Researcher: The target is the archaeal DNA-binding protein MTH1615: MLVELSWDQRKDPQSEDEDRAKERALREQYLRLFLTSDARERLANVRMVRPEIADQVENYILQLGLAGKIRRPIDDDELREILSKLTPQQREIRFKFI

The starting minibinder is: MSEEEEILRIQFEIIIMITRSHISMIRRMLNDGNGDPEEIRQIAREIIVDLRIMLKLLKKMASQ

Folding the sequences together gives this model.
Amino acid sequence: MLVELSWDQRKDPQSEDEDRAKERALREQYLRLFLTSDARERLANVRMVRPEIADQVENYILQLGLAGKIRRPIDDDELREILSKLTPQQREIRFKFI
Amino acid sequence: MSEEEEILRIQFEIIIMITRSHISMIRRMLNDGNGDPEEIRQIAREIIVDLRIMLKLLKKMASQ
Repeated sequence: MLVELSWDQRKDPQSEDEDRAKERALREQYLRLFLTSDARERLANVRMVRPEIADQVENYILQLGLAGKIRRPIDDDELREILSKLTPQQREIRFKFI
Repeated sequence: MSEEEEILRIQFEIIIMITRSHISMIRRMLNDGNGDPEEIRQIAREIIVDLRIMLKLLKKMASQ
């Protein structure tokens, strides 16, 4: 049972590169709490094509989780809905000529 | 330090990361010179949400 230290992260050196790596690791750790493995796989595919969209979606999911609005991990269908809402316009790329 | 305090600290670090990411998005849009003002405003509204989450976390930490 690990109650004493939450991974001792308070003692990392104060370099900016290490801070960024730590931030990325924390973000990934929290995203695993809020997304199913299928949803994470879709998000990884989005990141390969449009990394800025993946960043926006991750930020939104983390906001919801920190606000206590995620009661169970977001599944793939819910992630697709979020992707459509978060792109601006929401980025209606499907739309080019509709 | 309690488990609850450590969880709150981690959550606060994550909301700081989110806020920094939103600011970076606005910066890129401005530097590219093609940033849509409405899109920038939308991200600015997300920053307001970030700040409200921060305040909630700070209140919880202060009540520790």

Modeller: All structures and binding outcomes here are computed predictions, not assay measurements.

Researcher: What does Ile14Leu/Ile18Ser do to the binder?

Modeller: Predicted binding is greatly reduced. In the starting design, Ile14 rests against the target's Tyr30, Leu62 and Leu66, and Ile18 against its Asn59 and Leu62. The variant cannot be placed reliably. Leucine stays hydrophobic whereas serine is small and polar, so position 18 is the likelier cause.

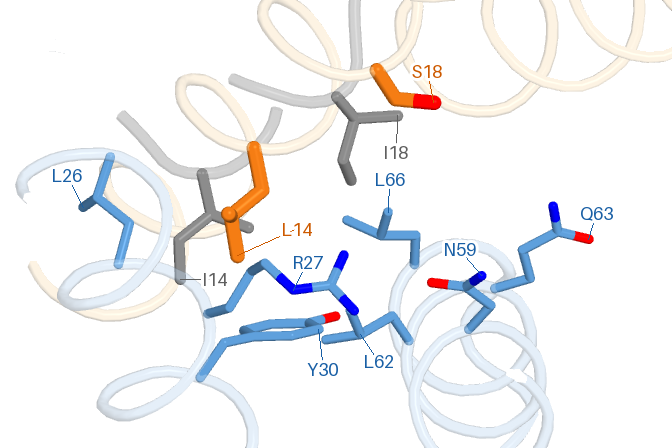
Ile14Leu/Ile18Ser near the target's Tyr30, Asn59, Leu62 and Leu66, with old side chains gray, new ones orange and target residues blue. These views use one predicted model apiece and draw its polar contacts as dashes; the description keeps to bonds found in a majority of the models.

Researcher: And Arg20Gln/Glu46Pro?

Modeller: It sharply reduces predicted binding. Gln20 gives up a salt bridge to the target's Glu23, though it also removes a positive charge near the target's own Arg20. Of Glu46's two hydrogen bonds to the target's Gln63, proline keeps only the backbone one, and it may strain the second helix. New contacts with the target's Ala67 do not compensate.

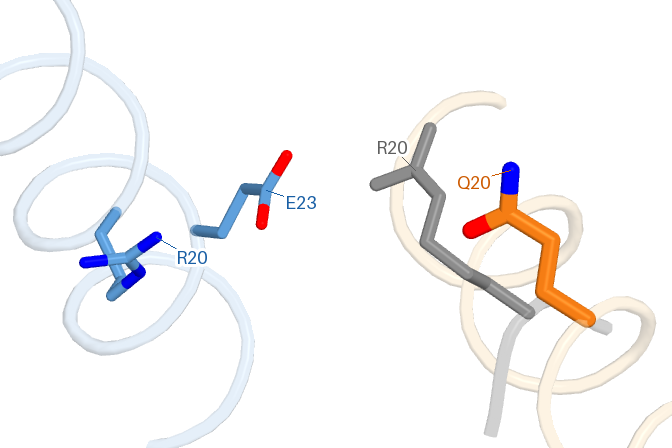
Arg20Gln beside the target's Arg20 and Glu23.

Researcher: What about Met29Ile?

Modeller: Predicted binding is essentially unchanged. Neither side chain makes lasting contact with the target, and small gains and losses elsewhere seem to balance. The starting design remains the current lead.

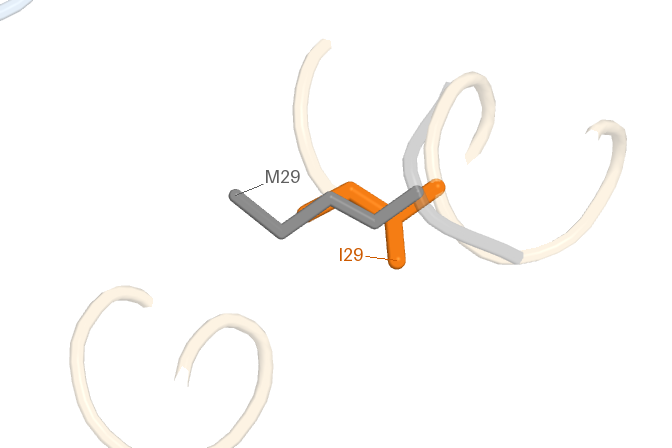
Met29Ile, with no target residue close enough to show.

Researcher: How does Ser21Thr/Glu46Gln fare?

Modeller: Predicted binding is much reduced. Ser21 hydrogen-bonds to the target's Asn59, whereas threonine only grazes it, perhaps hindered by its extra methyl group. Gln46 still bonds to the target's Gln63 but loses the backbone link. Either mutation could be responsible.

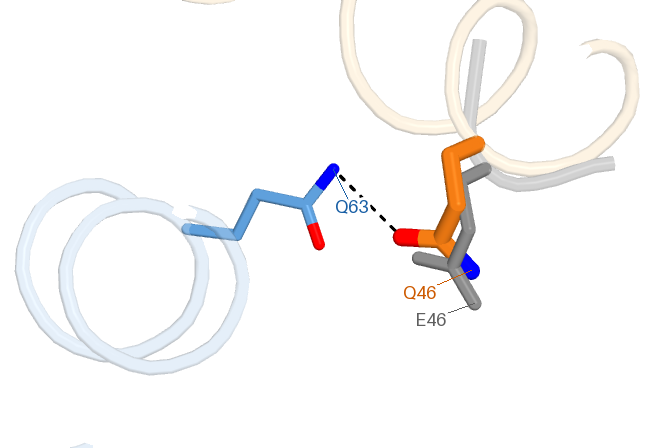
Glu46Gln beside the target's Gln63.

Researcher: And Glu3Phe/Ile18Asn?

Modeller: Predicted binding is heavily reduced, and no dependable arrangement emerges. Glu3 has no regular target partner, so suspicion again falls on a polar residue replacing Ile18 against the target's Leu62.

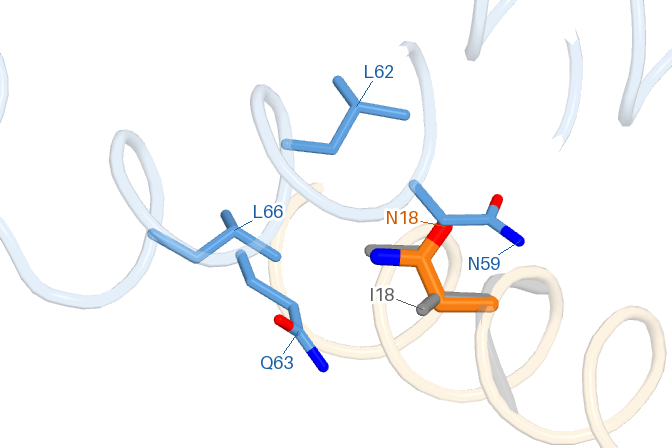
Ile18Asn overlaid on the earlier design's pose, near the target's Asn59, Leu62, Gln63 and Leu66.

Researcher: What happens with Ile14Leu/Arg20Lys?

Modeller: Predicted binding is greatly improved, and this becomes the current lead. Leu14 keeps the target's Tyr30, Leu62 and Leu66 as partners and adds Leu26, so its shape may fit this hydrophobic patch better. Lys20 only brushes the target's Glu23, but the close approach to the target's positive Arg20 is gone. The binder's Gln11 loses a hydrogen bond to the target's Tyr30. Neither mutation can take sole credit, though Leu14's presence here further implicates Ser18 in the first variant.

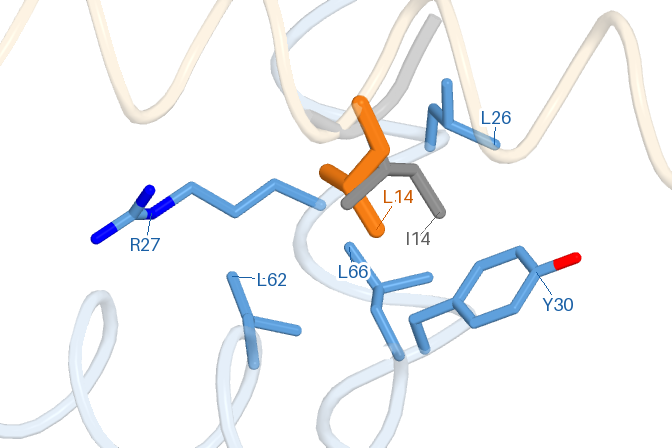
Ile14Leu among the target's Leu26, Tyr30, Leu62 and Leu66.

Researcher: On that lead, what does Ile18Asn/Glu46Gln do?

Modeller: It greatly reduces predicted binding and leaves the binder's placement uncertain. Both mutations have appeared in poorly performing variants, and losing Ile18's hydrophobic contact is again a plausible cause.

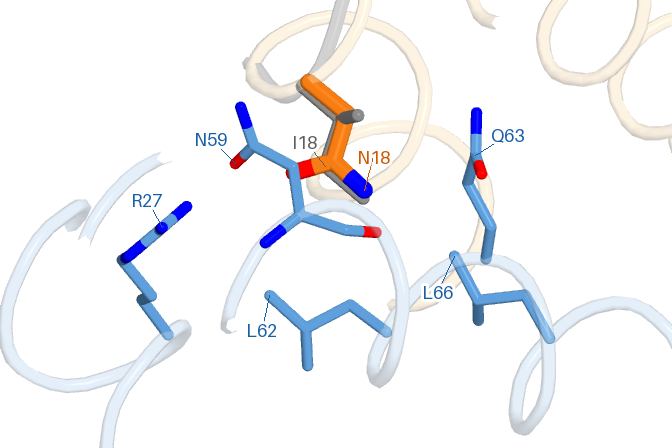
Ile18Asn superimposed on the earlier design's pose, beside the target's Asn59, Leu62 and Gln63.

Researcher: And Gln11Lys?

Modeller: Predicted binding stays about the same, so glutamine is kept. Gln11 lies against the target's Tyr30 and Leu66, while lysine retains only Leu66. That Tyr30 contact seems dispensable.

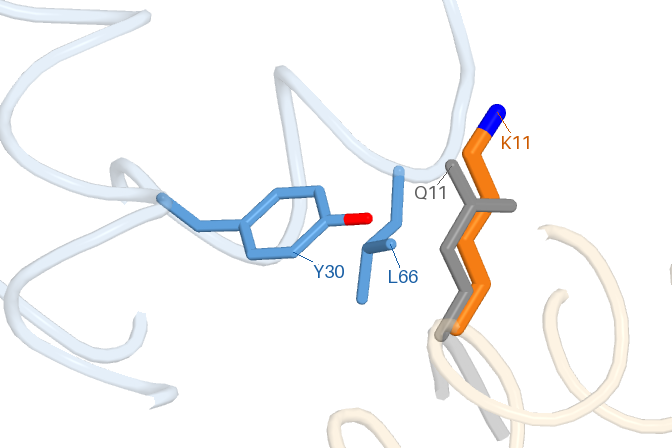
Gln11Lys near the target's Tyr30 and Leu66.

Researcher: How about Met25Leu/Ile53Glu?

Modeller: Predicted binding is strongly reduced. Met25 leans on the target's Asp55 and Gln56, and Ile53 on its Gln63, but neither replacement holds a contact, and the binder shifts. Leucine may lack methionine's reach, while glutamate puts charge where a nonpolar surface sat.

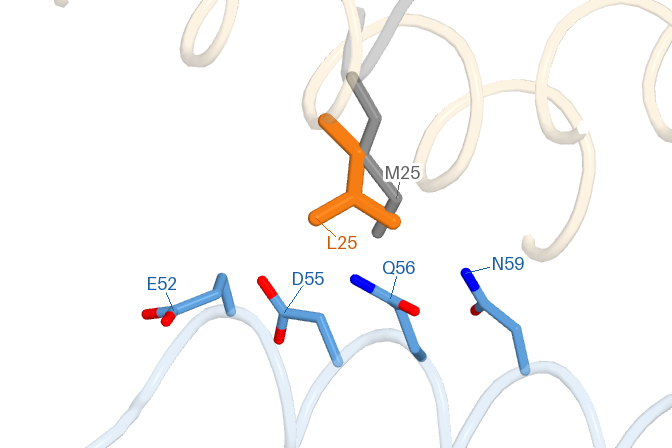
Met25Leu near the target's Asp55, Gln56 and Asn59.

Researcher: And Glu13Leu/Asp36Glu?

Modeller: Predicted binding is effectively unchanged, and the current lead stands. Either residue at 13 only skims the target's Leu26. In the binder's loop, Glu36 loses Asp36's salt bridge to the target's Arg91, which apparently contributes little.

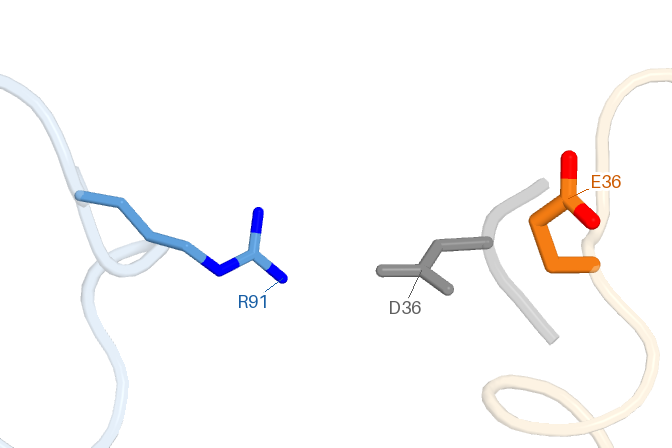
Asp36Glu near the target's Arg91.

Researcher: What does Asp50Trp do?

Modeller: Predicted binding is reduced by a wide margin. Asp50's hydrogen bond to the target's Gln63 gives way to a large ring against its Asn59, Leu62 and Gln63. The binder moves, forming new salt bridges but pulling Leu14 off the target's Leu62 and Leu66. The bulk seems to displace better contacts than it creates.

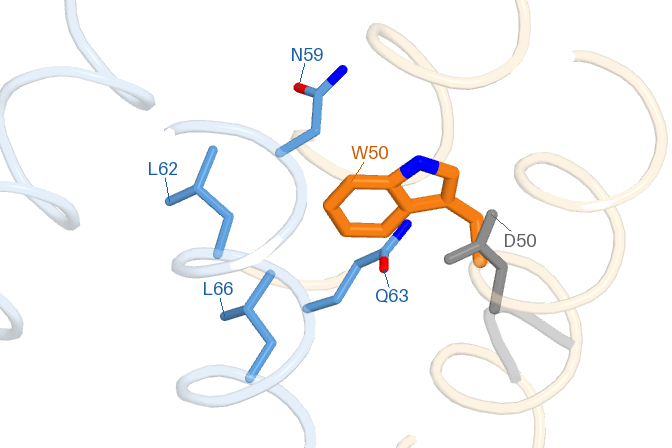
Asp50Trp beside the target's Asn59, Leu62, Gln63 and Leu66.

Researcher: And Glu46Thr?

Modeller: It leaves predicted binding about level, and glutamate stays. Threonine preserves both hydrogen bonds to the target's Gln63, unlike proline or glutamine earlier. Those bonds may matter more than the negative charge.

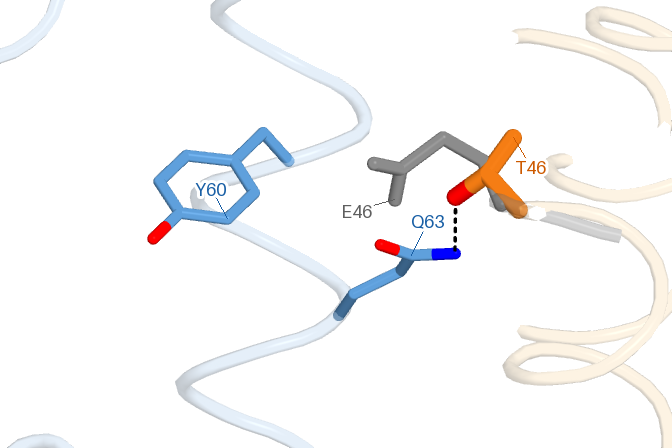
Glu46Thr near the target's Tyr60 and Gln63.

Researcher: What about Glu39Ser/Ile53Lys?

Modeller: Predicted binding is severely reduced. Serine loses only a faint contact with the target's Pro88. Lys53 leaves the target's Gln63 and just grazes its Leu66, and the binder slides, separating Ile18 from the target's Asn59. Both charges tried at 53 accompany a shift, suggesting a nonpolar preference, though neither appears alone.

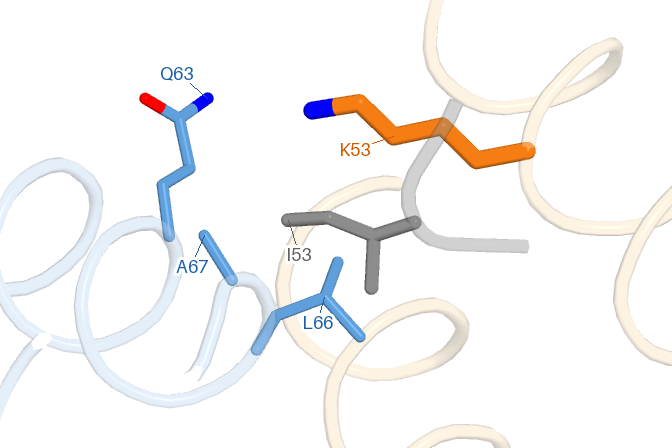
Ile53Lys near the target's Gln63, Leu66 and Ala67.

Researcher: And Gln11Glu/Glu13Gly?

Modeller: This pair greatly reduces predicted binding. Glu11 keeps its predecessor's contacts with the target's Tyr30 and Leu66, and Gly13 loses only a marginal one, so these explain little. Glycine may loosen the first helix, or the new charge may suit the hydrophobic patch poorly. Along that helix, Leu14, His22 and Met25 each lose a target partner.

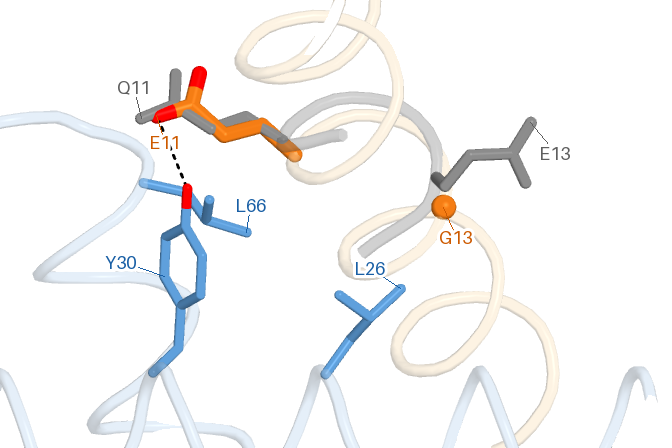
Gln11Glu/Glu13Gly near the target's Leu26, Tyr30 and Leu66.

Researcher: How does Ile10Phe/Lys20Arg compare?

Modeller: Predicted binding is markedly reduced. Ile10 nestles against the target's Leu26 and Tyr30, whereas phenylalanine, perhaps too bulky, hardly meets Tyr30. Arginine restores the salt bridge to the target's Glu23, but also reverses one of the current lead's mutations, so either change could contribute.

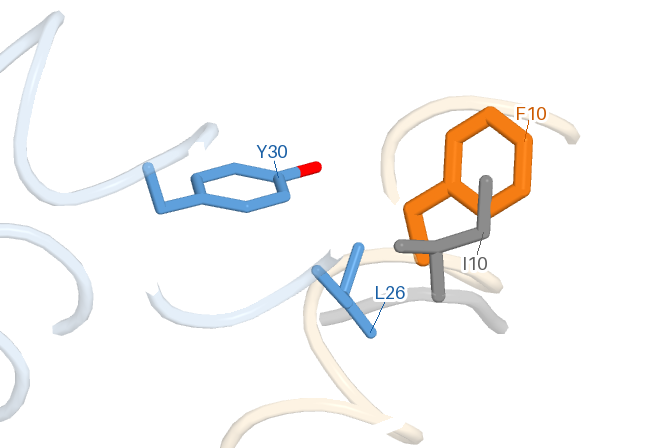
Ile10Phe beside the target's Leu26 and Tyr30.

Researcher: And Val49Trp/Lys56Val?

Modeller: Predicted binding is reduced, though less steeply. Val49 sits against the target's Gln63, while tryptophan makes only glancing contact with its Gln63 and Lys69. Valine at 56 has no side-chain donor to replace lysine's hydrogen bond to the backbone of the target's Ala67.

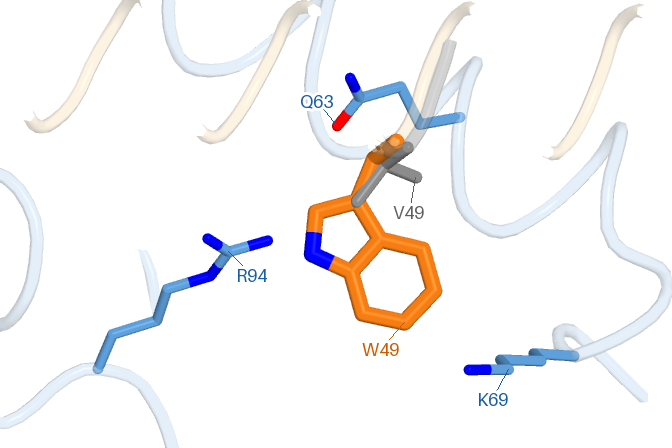
Val49Trp near the target's Gln63, Lys69 and Arg94.

Researcher: What does Ile10Ser do?

Modeller: Predicted binding is improved, making this the current lead. Serine trades isoleucine's nonpolar contacts with the target's Leu26 and Tyr30 for a hydrogen bond to Tyr30. Tyrosine offers a hydroxyl as well as a ring, and a small polar partner seems to suit it here.

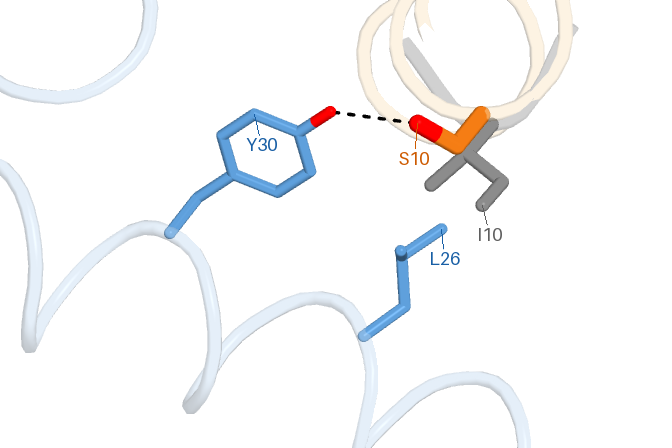
Ile10Ser beside the target's Leu26 and Tyr30.

Researcher: Which design is best overall?

Modeller: The one carrying Ile10Ser/Ile14Leu/Arg20Lys, with predicted binding greatly improved over the start and a confidently modelled interface: MSEEEEILRSQFELIIMITKSHISMIRRMLNDGNGDPEEIRQIAREIIVDLRIMLKLLKKMASQ

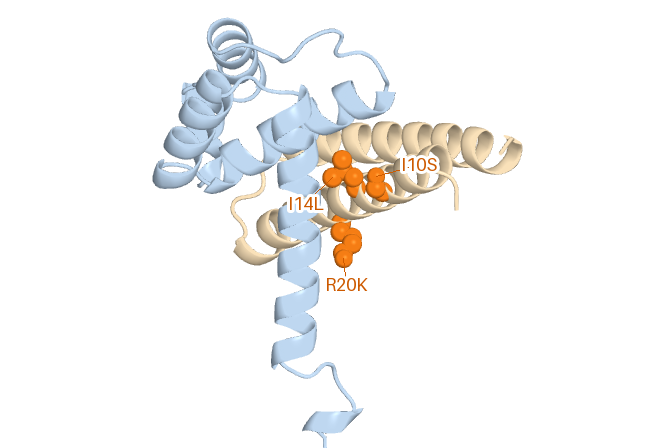
The final complex, with the target pale blue, the binder pale orange and side chains that differ from the start as orange spheres.

Researcher: What does this target want from a binder?

Modeller: The predictions favor a first helix that lays hydrophobic side chains across the target's Tyr30, Leu62 and Leu66, with leucine at 14 and isoleucine at 18. Around them, the binder's Ser10 and Ser21 hydrogen-bond to the target's Tyr30 and Asn59, and Met25 reaches its Asp55 and Gln56. Lys20 forms a salt bridge with the target's Glu23 in the final model.

On the second helix, they favor surrounding the target's Gln63 with hydrogen-bonding residues, glutamate or threonine at 46 and aspartate at 50, plus compact nonpolar Val49 and Ile53. The binder's Lys56 adds a bond to the backbone of the target's Ala67.

They disfavor tryptophan at 50 and, less certainly because the mutations come in pairs, polar residues at 18, charges at 53, large rings at 10 or 49, and glycine or proline within the helices.